Substitutions in a nanobody modelled against a Micromonospora phage tail protein

The target was a phage tail protein from Micromonospora, possibly a single domain of it: MATLTLTKLWINHAGTGAAIAAQSAPGRTRTITTPGQVQTYAAGTRRPIAAGTRDDTYTFTLRLITTAQLDTLTSWIGQPVQIRNDRGLLLHATYFAIDTADIRGEHRYDATITAHTIGPPDEPALVL

The starting nanobody, numbered sequentially along its chain, was: QVQLVESGGGLVQTGDSLRLSCAASGRTSSLNVMGWFRQAPGKERELVAAILVFNDKAYYADFAKGRFTISRDNAKNMLYLRMSSLKPEDTAVYYCAAAKPIRPYHRPEYFDYWGQGTQVTVSS

Here is the predicted structure of the unmutated complex.
């Protein structure tokens, strides 16, 4: 028996509390960016110029979700959700797209989502 | 690398029905949202209808509800728009559109691929 060590994710709609729990692929990625550039002066001096709002994203792939789960996630596009993982992460976030792959042709899907945080986490980091 | 080709447009009279077709070719297995948009002269491109590939759930603009039906034939890679009870205000160029990821369907920028458009003209 091949045993995949998959991590768990829980996603719920912030307004209704409706929830999905699913296994995620390894390689969940947290990315924090700030728009900016490095400006070069005539004497060769370089300094950063940062502009705009910090963008804090969490990218993950849900494995083998059902058609009903995909329909639910689709209905939440652009709406506030809470995302929890098996290591104590809690994000208040939203997502704007779901990249899907039909797995095994049996109405099972892998769904890749990049979620953007829309506020500080609800729990402090020490709750890990 | 998806190509979309519309057909079935033309001149019709008020009250007529018309079916638009859109043939999809290329790497179509990656498409998850398909839809029809229209653009009348001097107006912005607007949603007519969209359909999700994974469950065939359809969504319609308010003006289309009850008169238009979006459907697909997955085996033939065809998207259809059946329009009934046509009115002069339905006169527009109709575009087939598709997207790889599932995105909101109401704005043109959410779609990755577009057809050339087919003219529909409804006379009084």
């Amino acid at each position: 028996m091949a045993t995949l060590t998959l991590t768990k994710l829980w996603i719920n709609h912030a307004g209704t509390g409706a929830a999905i729990a699913a296994q995620s692929a390894p390689g969940r990625t947290r990315t924090i960016t700030t728009p900016g550039q490095v400006q070069t002066y005539a004497a060769g001096t370089r300094r950063p110029i940062a502009a705009g709002t910090r963008d804090d994203t969490y990218t993950f792939t849900l494995r083998l979700i059902t058609t009903a789960q995909l329909d639910t996630l689709t209905s939440w596009i652009g709406q506030p959700v809470q995302i929890r993982n098996d290591r104590g992460l809690l994000l208040h976030a939203t997502y704007f797209a779901i990249d899907t792959a039909d797995i095994r042709g049996e109405h099972r899907y892998d769904a890749t989502i990049t979620a953007h945080t829309i506020g500080p986490p609800d729990e402090p980091a020490l709750v890990l | 690398q998806v190509q979309l080709v519309e057909s079935g447009g033309g001149l019709v009279q008020t009250g007529d029905s018309l079916r638009l077709s859109c043939a999809a070719s290329g790497r179509t297995s990656s498409l998850n949202v398909m839809g029809w948009f229209r653009q009348a002269p001097g107006k912005e491109r607007e949603l007519v209808a969209a359909i999700l590939v994974f469950n065939d759930k359809a969504y319609y603009a308010d003006f289309a509800k009850g008169r238009f039906t979006i459907s697909r034939d997955n085996a033939k890679n065809m998207l259809y728009l059946r329009m009934s009870s046509l009115k002069p205000e339905d006169t527009a160029v109709y575009y087939c559109a598709a997207a790889k990821p599932i995105r909101p369907y109401h704005r043109p920028e959410y779609f990755d691929y577009w057809g050339q458009g087919t003219q529909v003209t409804v006379s009084s």

All structures and effects on binding described here were predicted computationally, and none was measured.

The first variant changed leucine 52 to threonine and phenylalanine 54 to tyrosine in CDR2, and ranked worse than the starting design, which remained the baseline. Leu52 had only grazed the target's Thr74, whereas Phe54 had rested against its Thr67, Leu70, Asp71 and Tyr109. The variant could not be placed reliably on the target. A hydroxyl may have been awkward in this partly nonpolar patch, but the two substitutions were not separated.

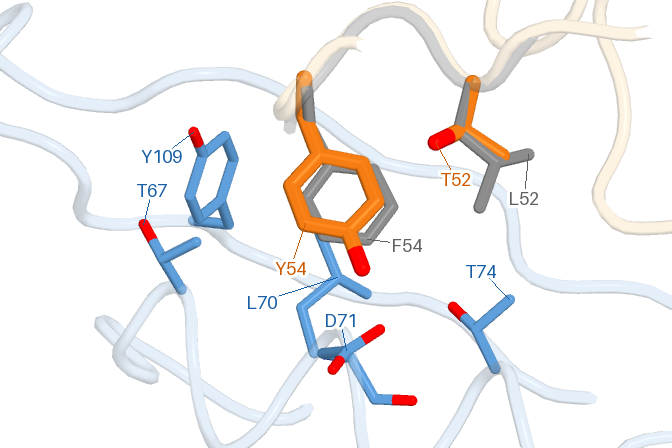
Tyr54 and Thr52 overlaid on the baseline pose near target Thr67, Leu70, Asp71, Thr74 and Tyr109, with old side chains gray, new ones orange and target residues blue. These views use one predicted model apiece and draw its polar contacts as dashes; the text counts only contacts that most of the models share.

Changing proline 104 to isoleucine in CDR3 was predicted to weaken binding. The proline had lain against the target's Ile77, and no dependable pose emerged without it. Since isoleucine is also nonpolar, the cost may have come from losing proline's restraint on the loop.

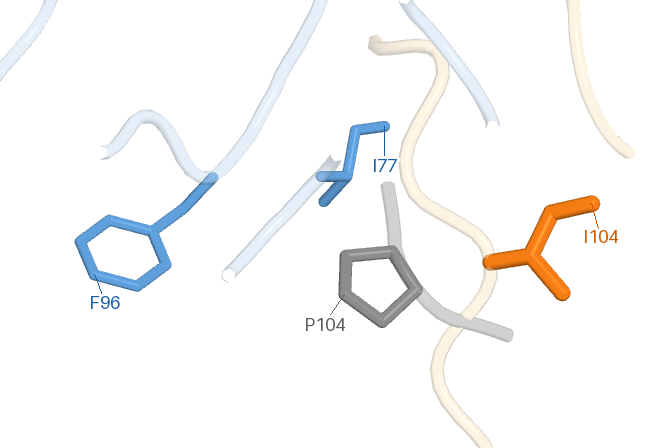
Proline 104 to isoleucine, overlaid on the baseline pose beside target Ile77 and Phe96.

The substitution of phenylalanine 54 to threonine was predicted to be harmful, and left the binding position uncertain. A short, polar side chain probably could not cover the surface that the ring had spanned, from the target's helical Leu70 to its Tyr109 on a strand.

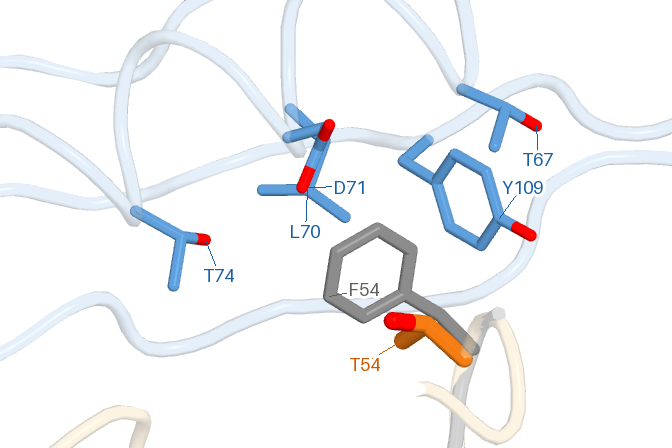
Phenylalanine 54 to threonine, overlaid on the baseline pose near target Thr67, Leu70, Asp71 and Tyr109.

A variant combining isoleucine 102 to aspartate with proline 104 to arginine ranked worse. The nanobody's Ile102 had nestled against the target's Leu70, Thr74 and Thr100, and formed a main-chain hydrogen bond with the backbone of its Ile98. The variant had no well-defined pose. Both substitutions put charges where nonpolar side chains had met the target, and shielding a charge from water is generally costly.

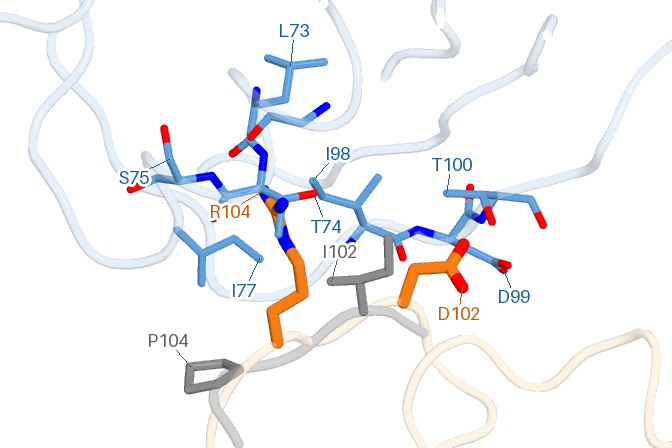
Asp102 and Arg104 overlaid on the baseline pose near target Thr74, Ile77, Ile98 and Thr100.

Together, leucine 52 to arginine, proline 101 to tyrosine and proline 104 to leucine were predicted to weaken binding. The two CDR3 prolines had touched the target's Asp99 and Ile77, respectively. Removing both may have loosened the loop, although with three substitutions and no trustworthy complex, the cause remained open.

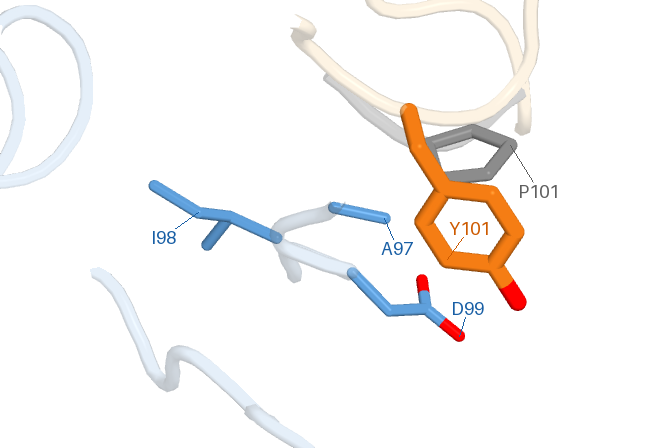
Proline 101 to tyrosine, overlaid on the baseline pose beside target Ala97, Ile98 and Asp99.

Pairing leucine 52 to asparagine with isoleucine 102 to serine was predicted to be harmful. No convincing binding arrangement was found. Serine would offer little of the hydrocarbon surface that Ile102 had presented to the target's Leu70 and Thr74, making it a likelier cause than the change at the marginal position 52.

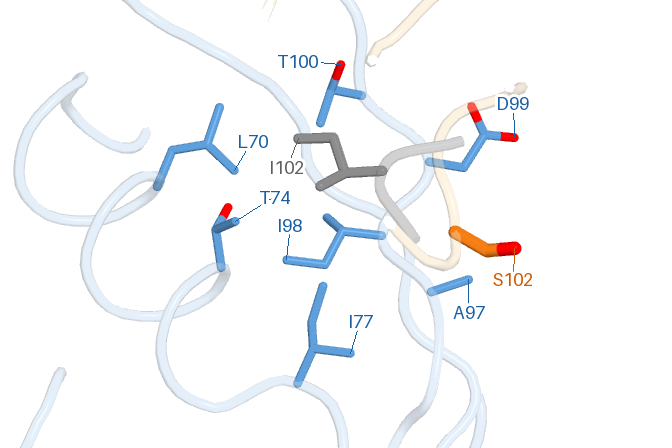
Isoleucine 102 to serine, overlaid on the baseline pose near target Leu70, Thr74, Ile98 and Thr100.

With proline 101 to phenylalanine and isoleucine 102 to valine, the nanobody ranked below the baseline and its placement was unresolved. Valine kept isoleucine's branching but shortened its reach toward the target's Leu70, while phenylalanine brought a bulky, nonpolar ring beside the target's acidic Asp99. Either could have been responsible.

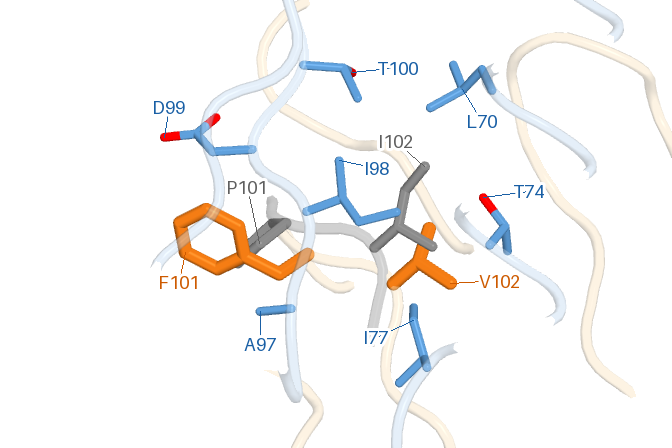
Phe101 and Val102 overlaid on the baseline pose near target Leu70, Thr74, Ile98 and Asp99.

The combination of phenylalanine 54 to leucine and asparagine 55 to lysine was predicted to weaken binding. Asn55 had made a hydrogen bond to the target's Asp71. Lysine might in principle pair with that carboxylate, but the modelling gave no reliable pose. Its length may have been unsuitable, or leucine may have been a poor replacement for the flat ring.

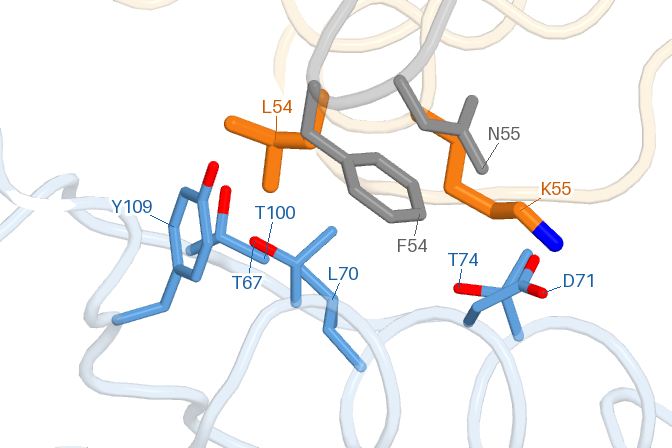
Leu54 and Lys55 overlaid on the baseline pose near target Thr67, Leu70, Asp71 and Tyr109.

A variant carrying asparagine 32 to arginine, proline 104 to isoleucine and tyrosine 105 to histidine ranked worse, so the starting design was still the baseline. Asn32 in CDR1 had formed a hydrogen bond with the target's Thr100, and Tyr105 had made no lasting contact. The pose was too uncertain to interpret, though the substitution at 104 had already been unfavorable alone.

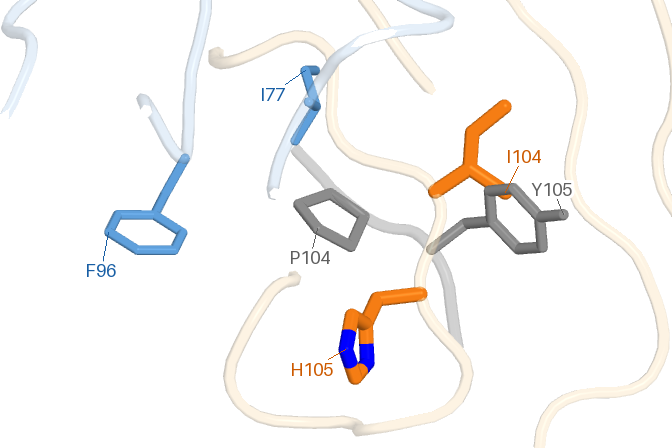
Ile104 and His105 overlaid on the baseline pose beside target Ile77 and Phe96.

Asparagine 32 to arginine and tyrosine 105 to histidine, with Pro104 retained, were predicted to strengthen binding, and this variant became the baseline. Arg32 kept a hydrogen bond to the target's Thr100, added one to that residue's backbone, and formed a salt bridge with the target's Asp102. Its long side chain and guanidinium group appeared well suited to these neighboring acceptors. His105 made no persistent contact, so arginine offered the clearer explanation, although neither was tested alone. The comparison also implicated Ile104 in the preceding result.

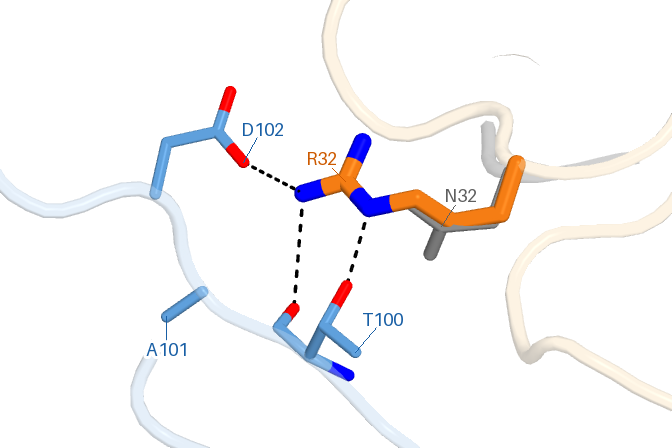
Asparagine 32 to arginine beside target Thr100, Ala101 and Asp102.

Changing arginine 32 to methionine ranked far worse than this new baseline, and no credible pose remained. Methionine is long and flexible, but it has neither a charge nor side-chain hydrogen-bond donors for the target's Thr100 and Asp102. This suggested that arginine's polar end mattered more than length alone.

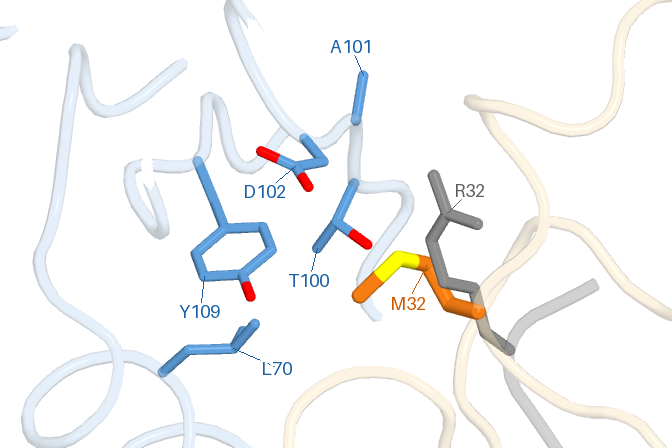
Arginine 32 to methionine near target Thr100, Ala101 and Asp102.

Histidine 106 to phenylalanine and arginine 107 to proline were together predicted to be very harmful. Neither original CDR3 residue had been in regular contact with the target, yet the variant could not be positioned with confidence. The contacts did not explain this, and an altered loop shape was only a possibility.

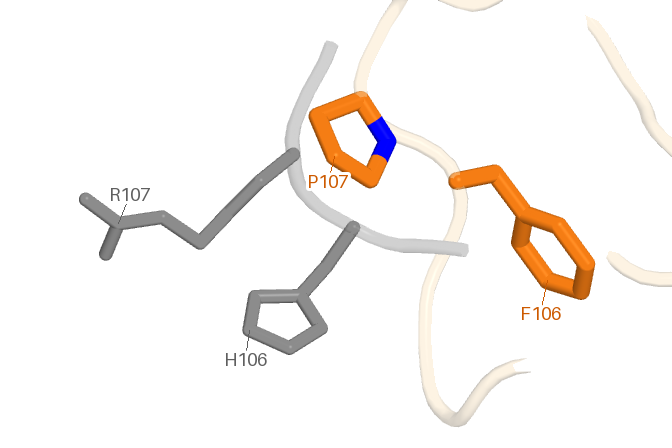
Histidine 106 to phenylalanine and arginine 107 to proline, with no target residue close enough to be drawn.

The combination of valine 33 to threonine, proline 101 to lysine and proline 104 to isoleucine ranked better, and all three were carried into the baseline. Pro101 had by then been resting on the target's Ala97; Lys101 lay against both Ala97 and Asp99, where a positive charge plausibly suited the acidic surface. Ile104 preserved the contact with the target's Ile77, and position 33 still had no steady partner. Elsewhere, the nanobody's Ile102 gained side-on contact with the target's Ile98, and His105 with its Phe96, suggesting that CDR3 had resettled. No single substitution could be credited, and the effect of Ile104 may have depended on its neighbors.

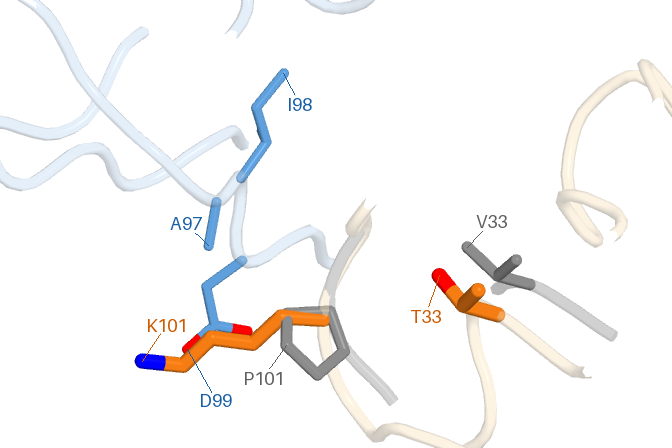
The variant with proline 101 to lysine and valine 33 to threonine, shown with target Ala97, Ile98 and Asp99.

Phenylalanine 54 to proline was predicted to weaken binding greatly, leaving no settled pose. Like threonine, proline was probably too small to cover the target's Thr67, Leu70, Asp71 and Tyr109, and it may also have distorted CDR2.

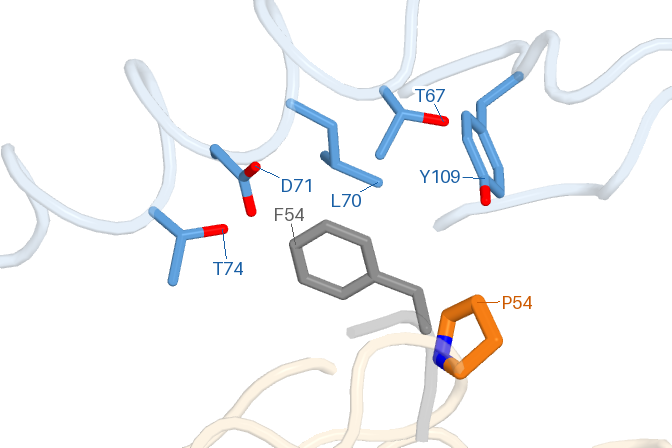
Phenylalanine 54 to proline, overlaid on the baseline pose near target Thr67, Leu70, Asp71 and Tyr109.

A variant with phenylalanine 54 to tryptophan, asparagine 55 to alanine and tyrosine 59 to tryptophan ranked far below the baseline. Alanine could not supply the side-chain hydrogen bond to the target's Asp71, and the larger rings may have crowded the helix, where Tyr59 had only brushed the target's Thr74. Without a dependable complex, these explanations could not be distinguished.

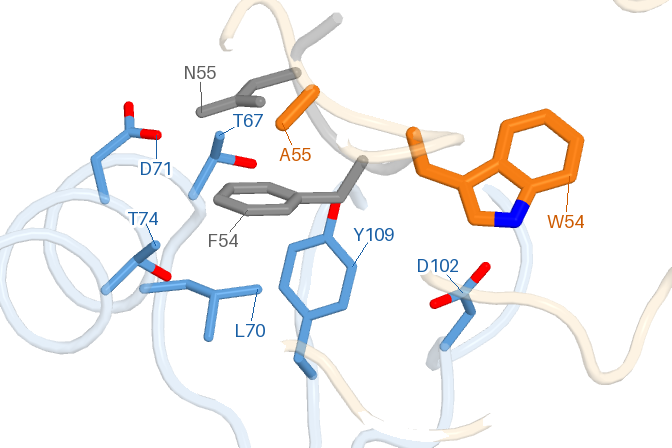
Trp54 and Ala55 overlaid on the baseline pose near target Thr67, Leu70, Asp71 and Tyr109.

On its own, arginine 107 to proline was predicted to be helpful, and it was retained in the baseline. Position 107 made no sustained target contact before or after. However, the nanobody's Arg103 gained a hydrogen bond to the backbone of the target's Phe96, while His105 lost its contact with that residue. Proline may thus have acted indirectly, by restraining CDR3. This cast suspicion on Phe106 in the earlier pairing, although the baseline had changed in between.

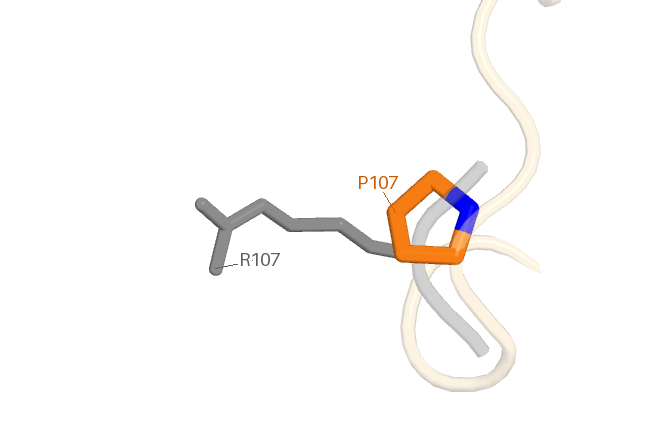
Arginine 107 to proline, with no target residue near enough to be shown.

Threonine 33 to valine, isoleucine 104 to lysine and histidine 105 to tyrosine were jointly predicted to be very harmful, and were not kept. Ile104 and His105 had both lain against the target's Ile77, while Thr33 had no stable contact. The variant's placement was unreliable. Lysine may have suited this nonpolar spot poorly, as arginine may have earlier, but the two reversions could also have contributed.

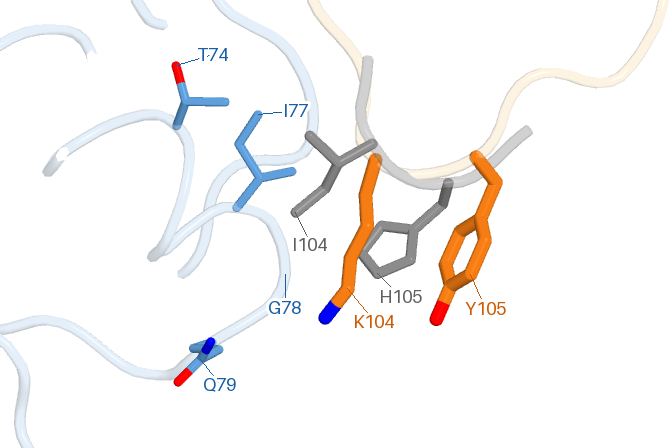
Isoleucine 104 to lysine and histidine 105 to tyrosine near target Thr74, Ile77, Gly78 and Gln79.

The best design was therefore the baseline containing Arg32, Thr33, Lys101, Ile104, His105 and Pro107. It ranked far better than the starting nanobody, with moderate confidence in its predicted interface. Its sequence was: QVQLVESGGGLVQTGDSLRLSCAASGRTSSLRTMGWFRQAPGKERELVAAILVFNDKAYYADFAKGRFTISRDNAKNMLYLRMSSLKPEDTAVYYCAAAKKIRIHHPPEYFDYWGQGTQVTVSS

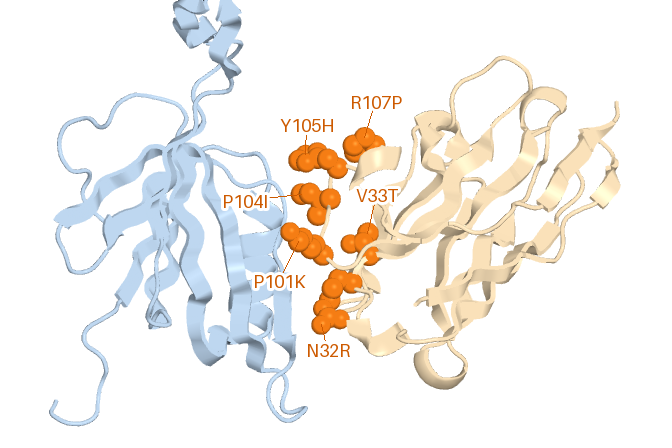
The whole final complex, with the target pale blue, the nanobody pale orange and the side chains that differ from the start as orange spheres.

On the target's helix, the predictions favored phenylalanine at nanobody position 54, finally resting against Thr67, Leu70, Asp71 and Thr74, with asparagine at 55 hydrogen-bonding to Asp71. At 102 they favored isoleucine, which met the target's Leu70, Thr74 and Ile98 and paired with the Ile98 backbone. Every variant that altered these positions ranked worse, though only position 54 was changed alone.

Along the adjoining strand and loop, they favored long, basic side chains: Arg32 for hydrogen bonds to the target's Thr100, Lys101 beside its Ala97 and Asp99, and Arg103 at the backbone of its Phe96. The salt bridge to the target's Asp102 was not evident in the final model. The target's Ile77 was best served by a nonpolar residue at 104 alongside His105, with isoleucine favored only in combination, and Pro107 appeared to support the loop indirectly. The predictions argued against small residues at 54 and against removing the polar end of Arg32. Less firmly, since these came in combinations, they disfavored aromatic residues at 101, shorter or polar residues at 102, and charge at 104.